# Nanobody side chains at the surface of a ribosome-associated protein

How can a binder cover exposed hydrophobic side chains while satisfying the polar and charged groups mixed in among them? This site on a ribosome-associated protein from Bacillota poses that problem: across a helix and its neighbouring loops and strand, leucine and methionine lie beside aspartate, lysine and glutamine.

Target sequence: MYKEIKIQEEYIKLDQLLKMADLVQSGGHAKLMIQDGMVKLNGIKEYQRGKKIRVGDVVEIQGNKVKVIE

Starting nanobody sequence: EVQLLESGGGEVQPGGSLRLSCAASGFTFSSFPMSWYRQAPGKQREWVSVISRSGRTVYAESVKGRFTISRDNAKNTLYLQMSSLRAEDTAVYYCTSSGDTPRDSGSFVRYWGQGTLVTVKP

Co-folded model of the target and the binder:
Amino acid sequence: MYKEIKIQEEYIKLDQLLKMADLVQSGGHAKLMIQDGMVKLNGIKEYQRGKKIRVGDVVEIQGNKVKVIE
Amino acid sequence: EVQLLESGGGEVQPGGSLRLSCAASGFTFSSFPMSWYRQAPGKQREWVSVISRSGRTVYAESVKGRFTISRDNAKNTLYLQMSSLRAEDTAVYYCTSSGDTPRDSGSFVRYWGQGTLVTVKP
């Protein structure tokens, strides 16, 4: 599955992005998935739930891709 | 080939208990967090619970305190112990996981089981 998420701020935190895209259901859910190495930022595993995600970044979780756009 | 086979569903009275099982094969079960989802008739599929590789758990508010997710990595099996069941728990329950794709090291694809029906009667 592929989604595009528009942000109006400079960035969105990784856990917030996953919640906004409806790919996790809570902050605890997001934290668990991120810390278990199940999330990639631009093809590289990301372990920080607060990682700043910006326009042009692609996040992948469980076969779903989310691109952040303007 | 990844397989997830749910079992243990059935008909129960309100306040009853059931234990669901999910037998997993075709991937390294112990390397991935595992989840339960459910879908009631006419509703969207909703997340129920997740358990990490190391056994940490998170629950949806609607089931917290009533459901317990667990795993047995030696048996490649995921469990959901359900208690204090209510009519709104009536749904098909699915287990799910990510697994590595055959062609992409470190990439993940979400896999779903066929589901097991839980019916809570008035």
């Amino acid at each position: 599955m592929y989604k595009e998420i528009k942000i109006q701020e400079e960035y969105i935190k990784l856990d917030q992005l996953l919640k906004m895209a409806d790919l996790v259901q809570s902050g605890g859910h997001a934290k668990l998935m991120i810390q278990d190495g199940m999330v990639k930022l631009n093809g590289i595993k990301e372990y920080q739930r607060g990682k700043k995600i910006r326009v042009g970044d692609v996040v992948e979780i469980q076969g779903n891709k989310v691109k952040v756009i303007e | 080939e990844v397989q997830l086979l749910e079992s243990g569903g059935g008909e129960v009275q309100p306040g009853g208990s059931l234990r669901l099982s999910c037998a997993a094969s075709g991937f390294t079960f112990s390397s991935f967090p595992m989840s339960w989802y459910r879908q009631a008739p006419g509703k969207q599929r909703e997340w129920v619970s997740v358990i990490s590789r190391s056994g940490r758990t998170v629950y949806a508010e609607s089931v917290k305190g009533r459901f317990t997710i667990s795993r047995d990595n030696a048996k490649n099996t995921l469990y959901l112990q359900m208690s204090s069941l209510r009519a709104e728990d009536t749904a098909v329950y699915y287990c799910t996981s990510s697994g590595d794709t055959p062609r992409d090291s470190g990439s993940f694809v979400r896999y779903w089981g066929q589901g097991t029906l839980v019916t809570v009667k008035p």

All structures here are computer predictions, and all outcomes are calculated from their interfaces rather than measured. Residues are numbered sequentially along each chain, without an antibody numbering scheme. Every change is made in the binder, and each variant is built from and compared with the running best, initially the starting nanobody.

## Across the binding loops

What follows from p.Ser97Asp, at the base of CDR3?

Prediction: Affinity is expected to decrease. Ser97 has no stable contact with the target, and the variant cannot be placed reliably, so contacts do not explain the result. A charge at the foot of the loop may disturb its shape.

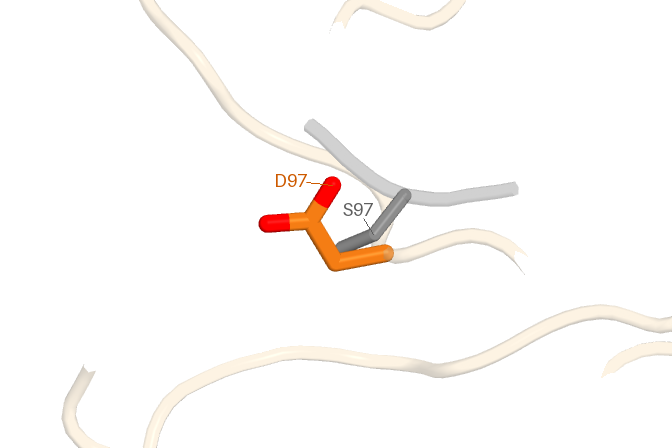
The p.Ser97Asp change, with the old side chain gray and the new one orange; target residues, blue in close-ups, are too distant to appear here. Dashes in these pictures mark polar contacts in a single prediction; only those that persist from model to model count as bonds in the text.

How does the design respond to p.Arg53Gly in CDR2?

Prediction: The modelled interface deteriorates. Arg53 rests against target Asp36, forms a salt bridge with it and shares hydrogen bonds involving the backbone of each residue. The variant's binding position is uncertain, but glycine has no side chain with which to pair the target's negative charge.

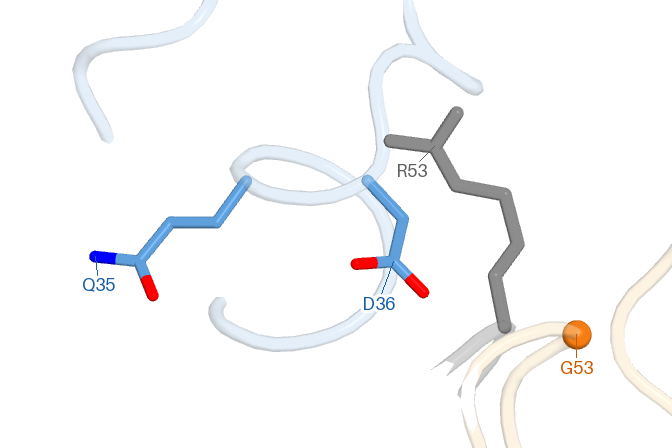
The p.Arg53Gly change beside target Gln35 and Asp36.

What about an aromatic residue at the same position, p.Arg53Tyr?

Prediction: Computed affinity decreases sharply. No dependable model of the complex emerges. Tyrosine offers bulk and a hydroxyl group but no positive charge, which suggests that size and hydrogen-bonding ability cannot replace arginine's pairing with target Asp36.

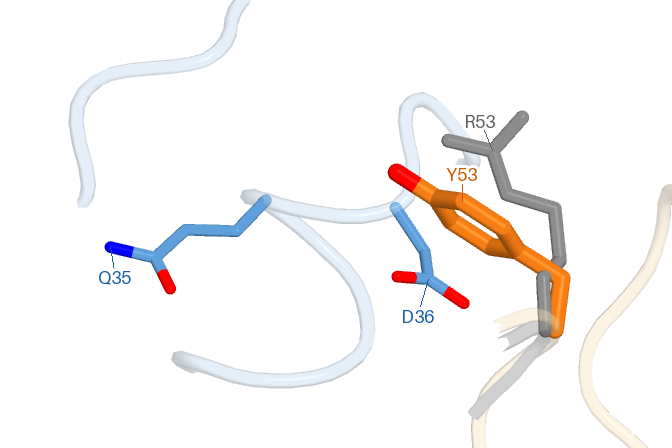
The p.Arg53Tyr variant laid onto the earlier design's pose, with target Gln35 and Asp36.

What is the effect of adding a hydroxyl in CDR1 through p.Phe32Tyr?

Prediction: The change decreases predicted affinity. Phe32 lies against target Met38, a typical pairing of an aromatic ring with a sulfur-containing side chain. The hydroxyl may be hard to accommodate, although the variant's placement is too uncertain to tell. The starting design remains the running best.

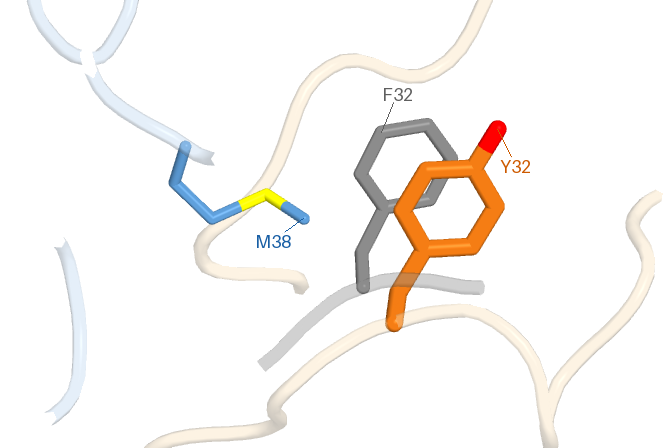
The p.Phe32Tyr change next to target Met38.

How does p.Arg110Asn, at the far end of CDR3, fare?

Prediction: The modelled interface improves, and this variant becomes the running best. Arg110 touches target Gln62 and hydrogen-bonds to it, whereas Asn110 keeps only the touch. Elsewhere, binder Val50 loses contact with target His29, and binder Arg53 loses its hydrogen bond to the backbone of target Asp36. These losses do not explain the gain; perhaps a short, neutral side chain is easier to fit here.

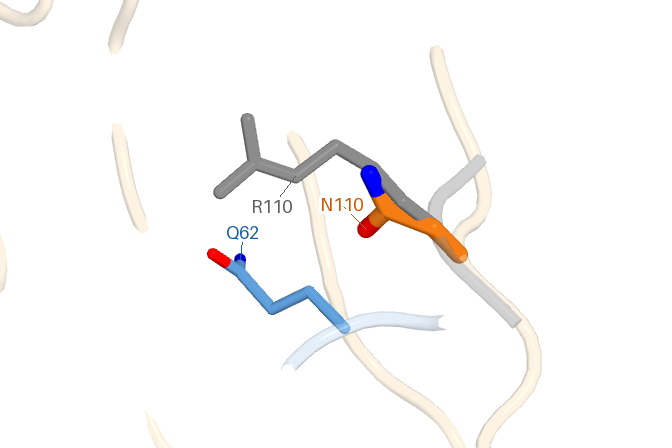
The p.Arg110Asn change with target Gln62.

## Along the target's helix

With Asn110 carried forward, what does p.Arg53Asn do in CDR2?

Prediction: Modelled affinity decreases. Asn53 still hydrogen-bonds to target Asp36 through its own backbone, but the salt bridge and close packing disappear. A neutral amide apparently lacks the charge and reach that suit arginine to this carboxylate.

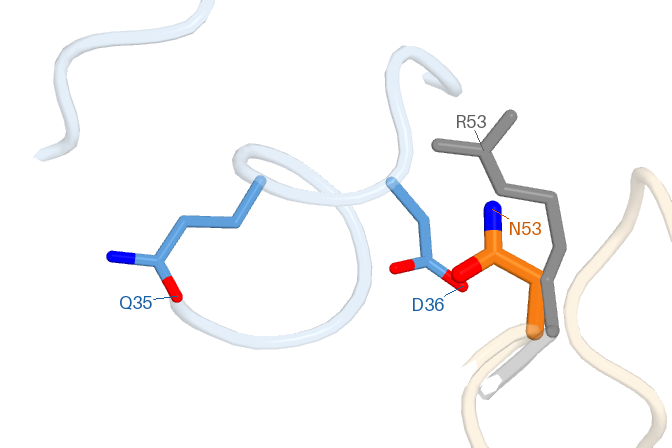
The p.Arg53Asn change near target Gln35 and Asp36.

What happens when CDR1 receives p.Pro33Leu?

Prediction: Affinity is predicted to increase, so Leu33 joins Asn110 in the running best. Leucine meets the same target residues as proline, Met33, Asp36 and Met38, and may fill the space between the methionines more fully. Binder Arg53 regains its hydrogen bond to the Asp36 backbone, while losing its packing there and the bond from its own backbone. Binder Phe32 also parts from Met38.

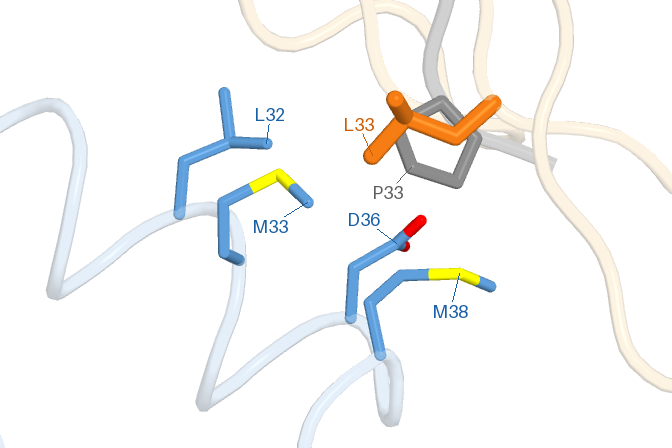
The p.Pro33Leu change among target Leu32, Met33, Asp36 and Met38.

How does the same position respond to p.Leu33Tyr?

Prediction: The modelled interface deteriorates greatly. Leucine fits against target Met33, Asp36 and Met38, but the tyrosine variant has no convincing binding arrangement. Its longer, rigid side chain may be too large for a space that accepts proline and leucine.

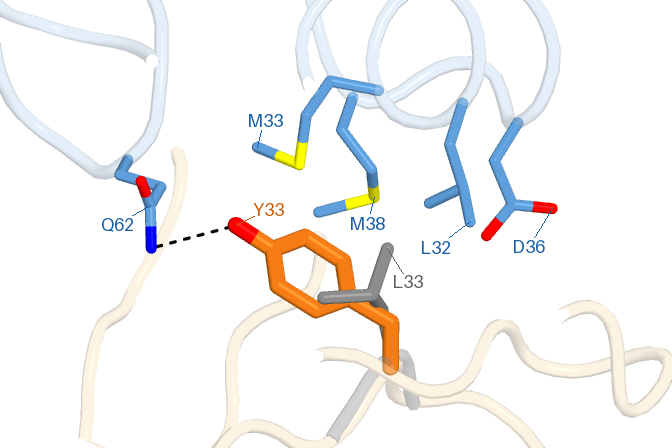
The p.Leu33Tyr change with target Leu32, Met33, Asp36, Met38 and Gln62.

What comes of exchanging a hydroxyl for a methyl in CDR2 with p.Thr57Val?

Prediction: Computed affinity is essentially unchanged, and the running best keeps Thr57. The two side chains have similar shapes and each only grazes target Leu32, so the added hydrophobicity probably has little surface to act on.

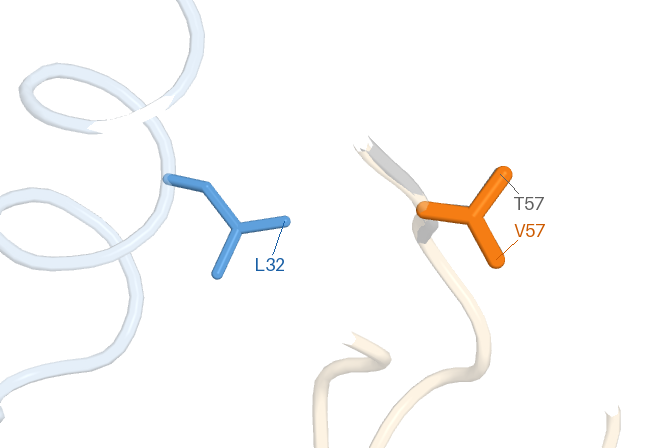
The p.Thr57Val change near target Leu32.

## CDR3 and the target's loops

What does p.Asp100Pro do within CDR3?

Prediction: It decreases predicted affinity. Asp100 lies against target Lys45 and forms a salt bridge with it, while proline makes no lasting target contact. Binder Phe108 also loses its packing and backbone hydrogen bond with target Glu60. The missing charge pair is a likely cause, and proline's restricted backbone may reshape the loop as well.

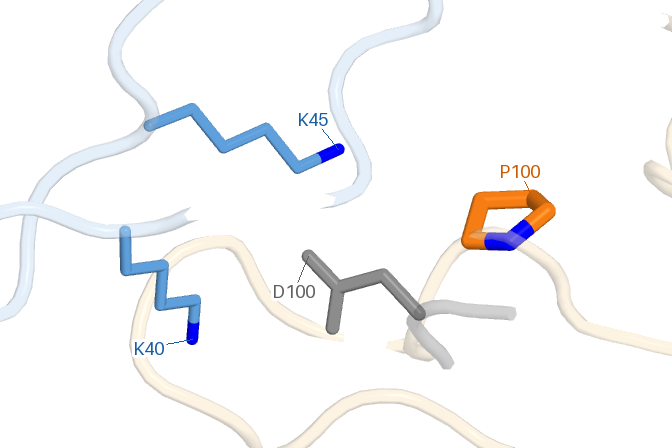
The p.Asp100Pro change with target Lys40 and Lys45.

How does p.Ser98Tyr, early in CDR3, compare with the running best?

Prediction: The modelled interface improves, and Tyr98 is carried forward with Leu33 and Asn110. Serine offers just a hydrogen bond to target Gln62. Tyrosine settles against target Met33, Met38 and Gln62 and hydrogen-bonds to the backbones of Met38 and Gln62. A ring with a polar tip seems well matched to this mixed surface.

Elsewhere in the binder, Ser52 and Arg53 gain packing against target Asp36, and the Arg53 backbone bonds to it again. Phe108 gives up its contacts with target Glu60, so those appear dispensable.

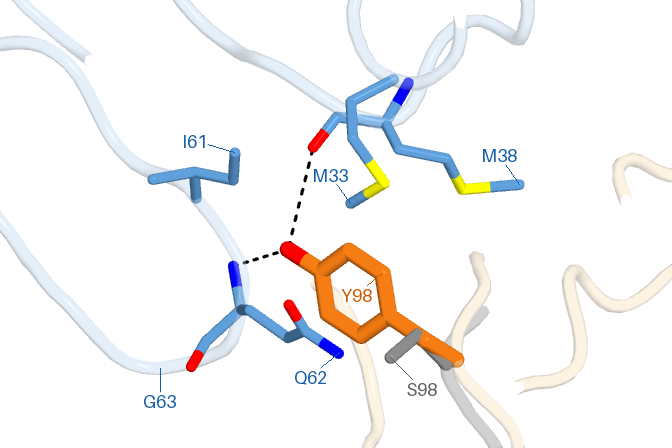
The p.Ser98Tyr change among target Met33, Met38, Ile61, Gln62 and Gly63.

What results from p.Phe108Leu, further along CDR3?

Prediction: Expected affinity decreases. The phenylalanine ring covers target Gly37, Met38, Val39, Lys40 and Lys45. With leucine the binder shifts, and residue 108 instead meets target Leu23, Met33, Ile61 and Gln62, bonding to Gln62 through its backbone.

New hydrogen bonds link binder Tyr98, Gly99 and Gly106 to target His29, Gln62 and Asn64, respectively. However, binder Ser52 and Arg53 lose packing against target Asp36, and the Arg53 backbone loses its bond. The broad ring may hold an orientation that the new contacts cannot make up for.

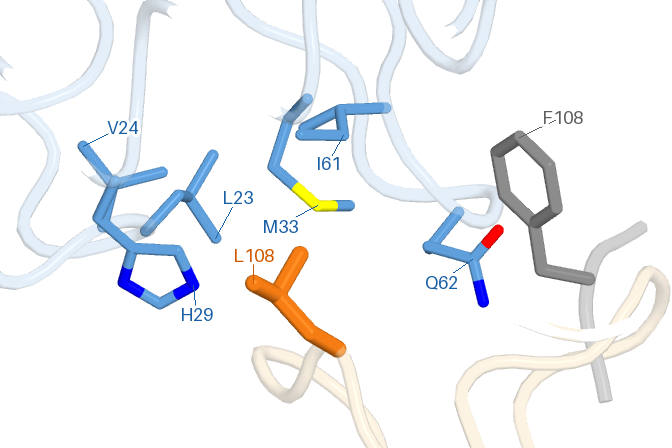
The p.Phe108Leu change, with the old binder laid onto the new pose, near target Leu23, Met33, Ile61 and Gln62.

## CDR2 and the centre of the interface

What is the outcome of p.Ser52Arg in CDR2?

Prediction: There is a large decrease in predicted affinity. The small serine sits against target Leu32 and Asp36, and the arginine variant cannot be positioned with confidence. Although a nearby aspartate could attract arginine, there is probably too little room for it.

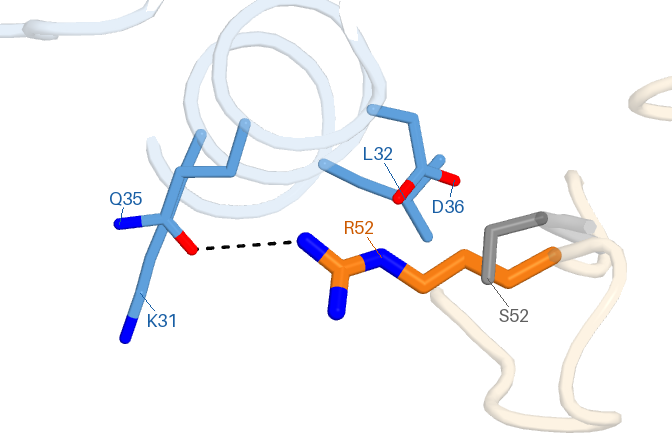
The p.Ser52Arg change beside target Lys31, Leu32, Gln35 and Asp36.

What does p.Arg53Tyr do now that Leu33, Tyr98 and Asn110 are present?

Prediction: Once again the modelled interface deteriorates severely. In the running best, Arg53 touches target Met38 and engages target Asp36 through packing, hydrogen bonds and a salt bridge. Tyrosine merely leans on Asp36, and binder Leu33 and Ser52 both lose contact with that residue. Arginine may therefore help seat its neighbours too.

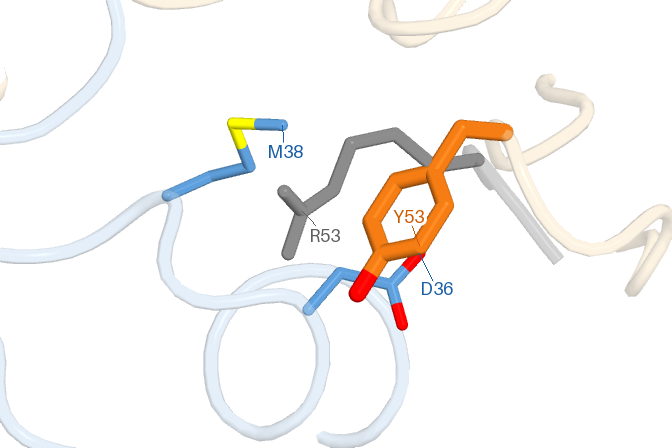
The p.Arg53Tyr change with target Asp36 and Met38.

And how does p.Arg53Gly fare in this background?

Prediction: Modelled affinity decreases steeply, a larger penalty than in the starting design. Glycine hardly reaches target Asp36. Binder Ser52 loses its contacts with target Leu32 and Asp36, while binder Leu33 trades Asp36 for Leu32. Removing the charged side chain appears to loosen this part of the binder from the helix.

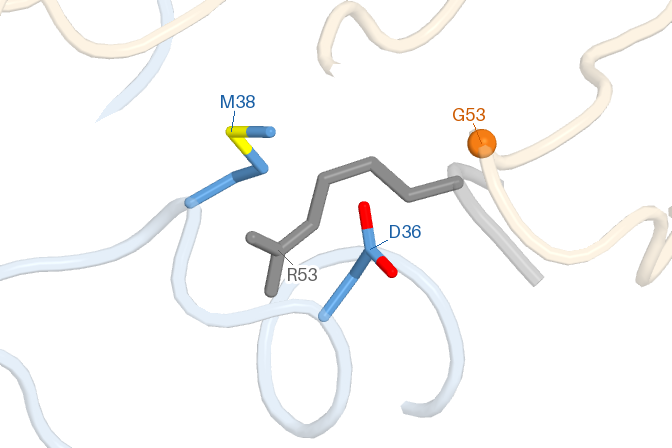
The p.Arg53Gly change with target Asp36 and Met38.

What follows from p.Val50Trp at the start of CDR2?

Prediction: The modelled interface deteriorates markedly. Valine touches only target Leu32, whereas tryptophan reaches His29, Leu32, Met33 and Gln62 and hydrogen-bonds to His29. Binder Leu33 gains contact with Leu32 as well. Yet binder Ser52 separates from target Asp36, and binder Arg56 loses its hydrogen bond to target Gln35. The bulky indole may crowd the interface, so that more contact gives a poorer fit.

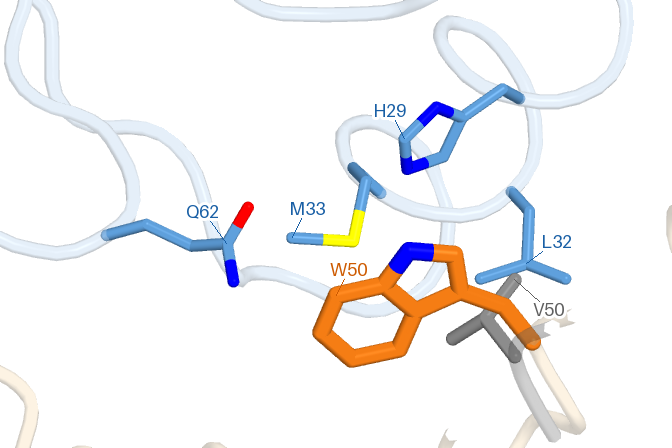
The p.Val50Trp change among target His29, Leu32, Met33 and Gln62.

How does the design respond to p.Tyr98Gly in CDR3?

Prediction: Computed affinity decreases greatly. Tyrosine's packing against target Met33, Met38 and Gln62 and its hydrogen bonds give way to a faint touch on Met38. Binder Phe108 regains contact with target Glu60, but binder Ser52 and Arg53 lose packing against target Asp36, along with the bond from the Arg53 backbone. This largely mirrors p.Ser98Tyr and suggests that the ring also steadies CDR2.

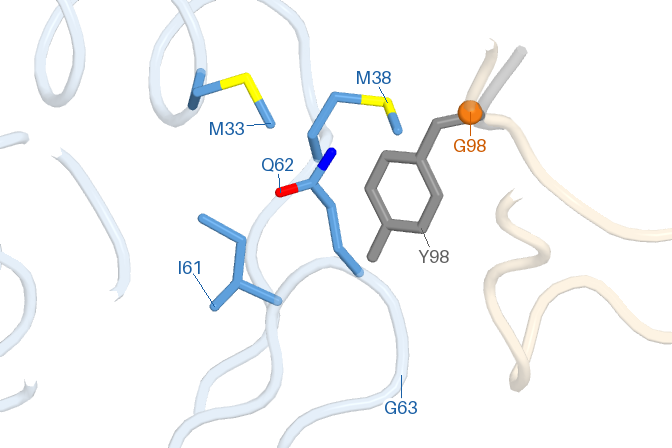
The p.Tyr98Gly change with target Met33, Met38, Ile61, Gln62 and Gly63.

## The whole interface

The best design overall carries p.Pro33Leu/p.Ser98Tyr/p.Arg110Asn. Its predicted affinity is far higher than that of the starting nanobody, though confidence in its modelled interface is moderate.

Final sequence: EVQLLESGGGEVQPGGSLRLSCAASGFTFSSFLMSWYRQAPGKQREWVSVISRSGRTVYAESVKGRFTISRDNAKNTLYLQMSSLRAEDTAVYYCTSYGDTPRDSGSFVNYWGQGTLVTVKP

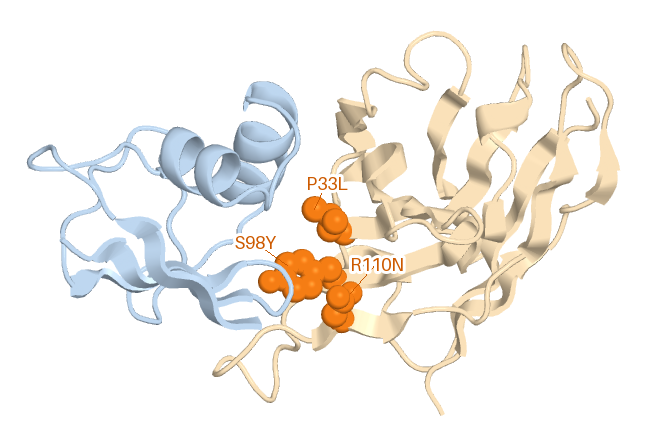
The final complex, with the target pale blue, the binder pale orange and the side chains that differ from the start as orange spheres.

Around the target's Met33 and Met38, the predictions favor a medium-sized aliphatic side chain at binder position 33 and a tyrosine at 98 that combines packing with hydrogen bonds to the target backbone. They also favor phenylalanine at 108, spread over the target loop from Gly37 to Lys40. The preferred charges are complementary: binder Arg53 opposite target Asp36, and binder Asp100 opposite target Lys45.

Beside the target's Leu32, compact residues are favored at binder positions 50 and 52. Asparagine is preferred to arginine at 110, while 57 accepts threonine or valine. The predictions argue against replacing Arg53 or Asp100, removing the rings at 98 and 108, introducing aspartate at 97 or tyrosine at 32, and forcing very large side chains into positions 33, 50 or 52.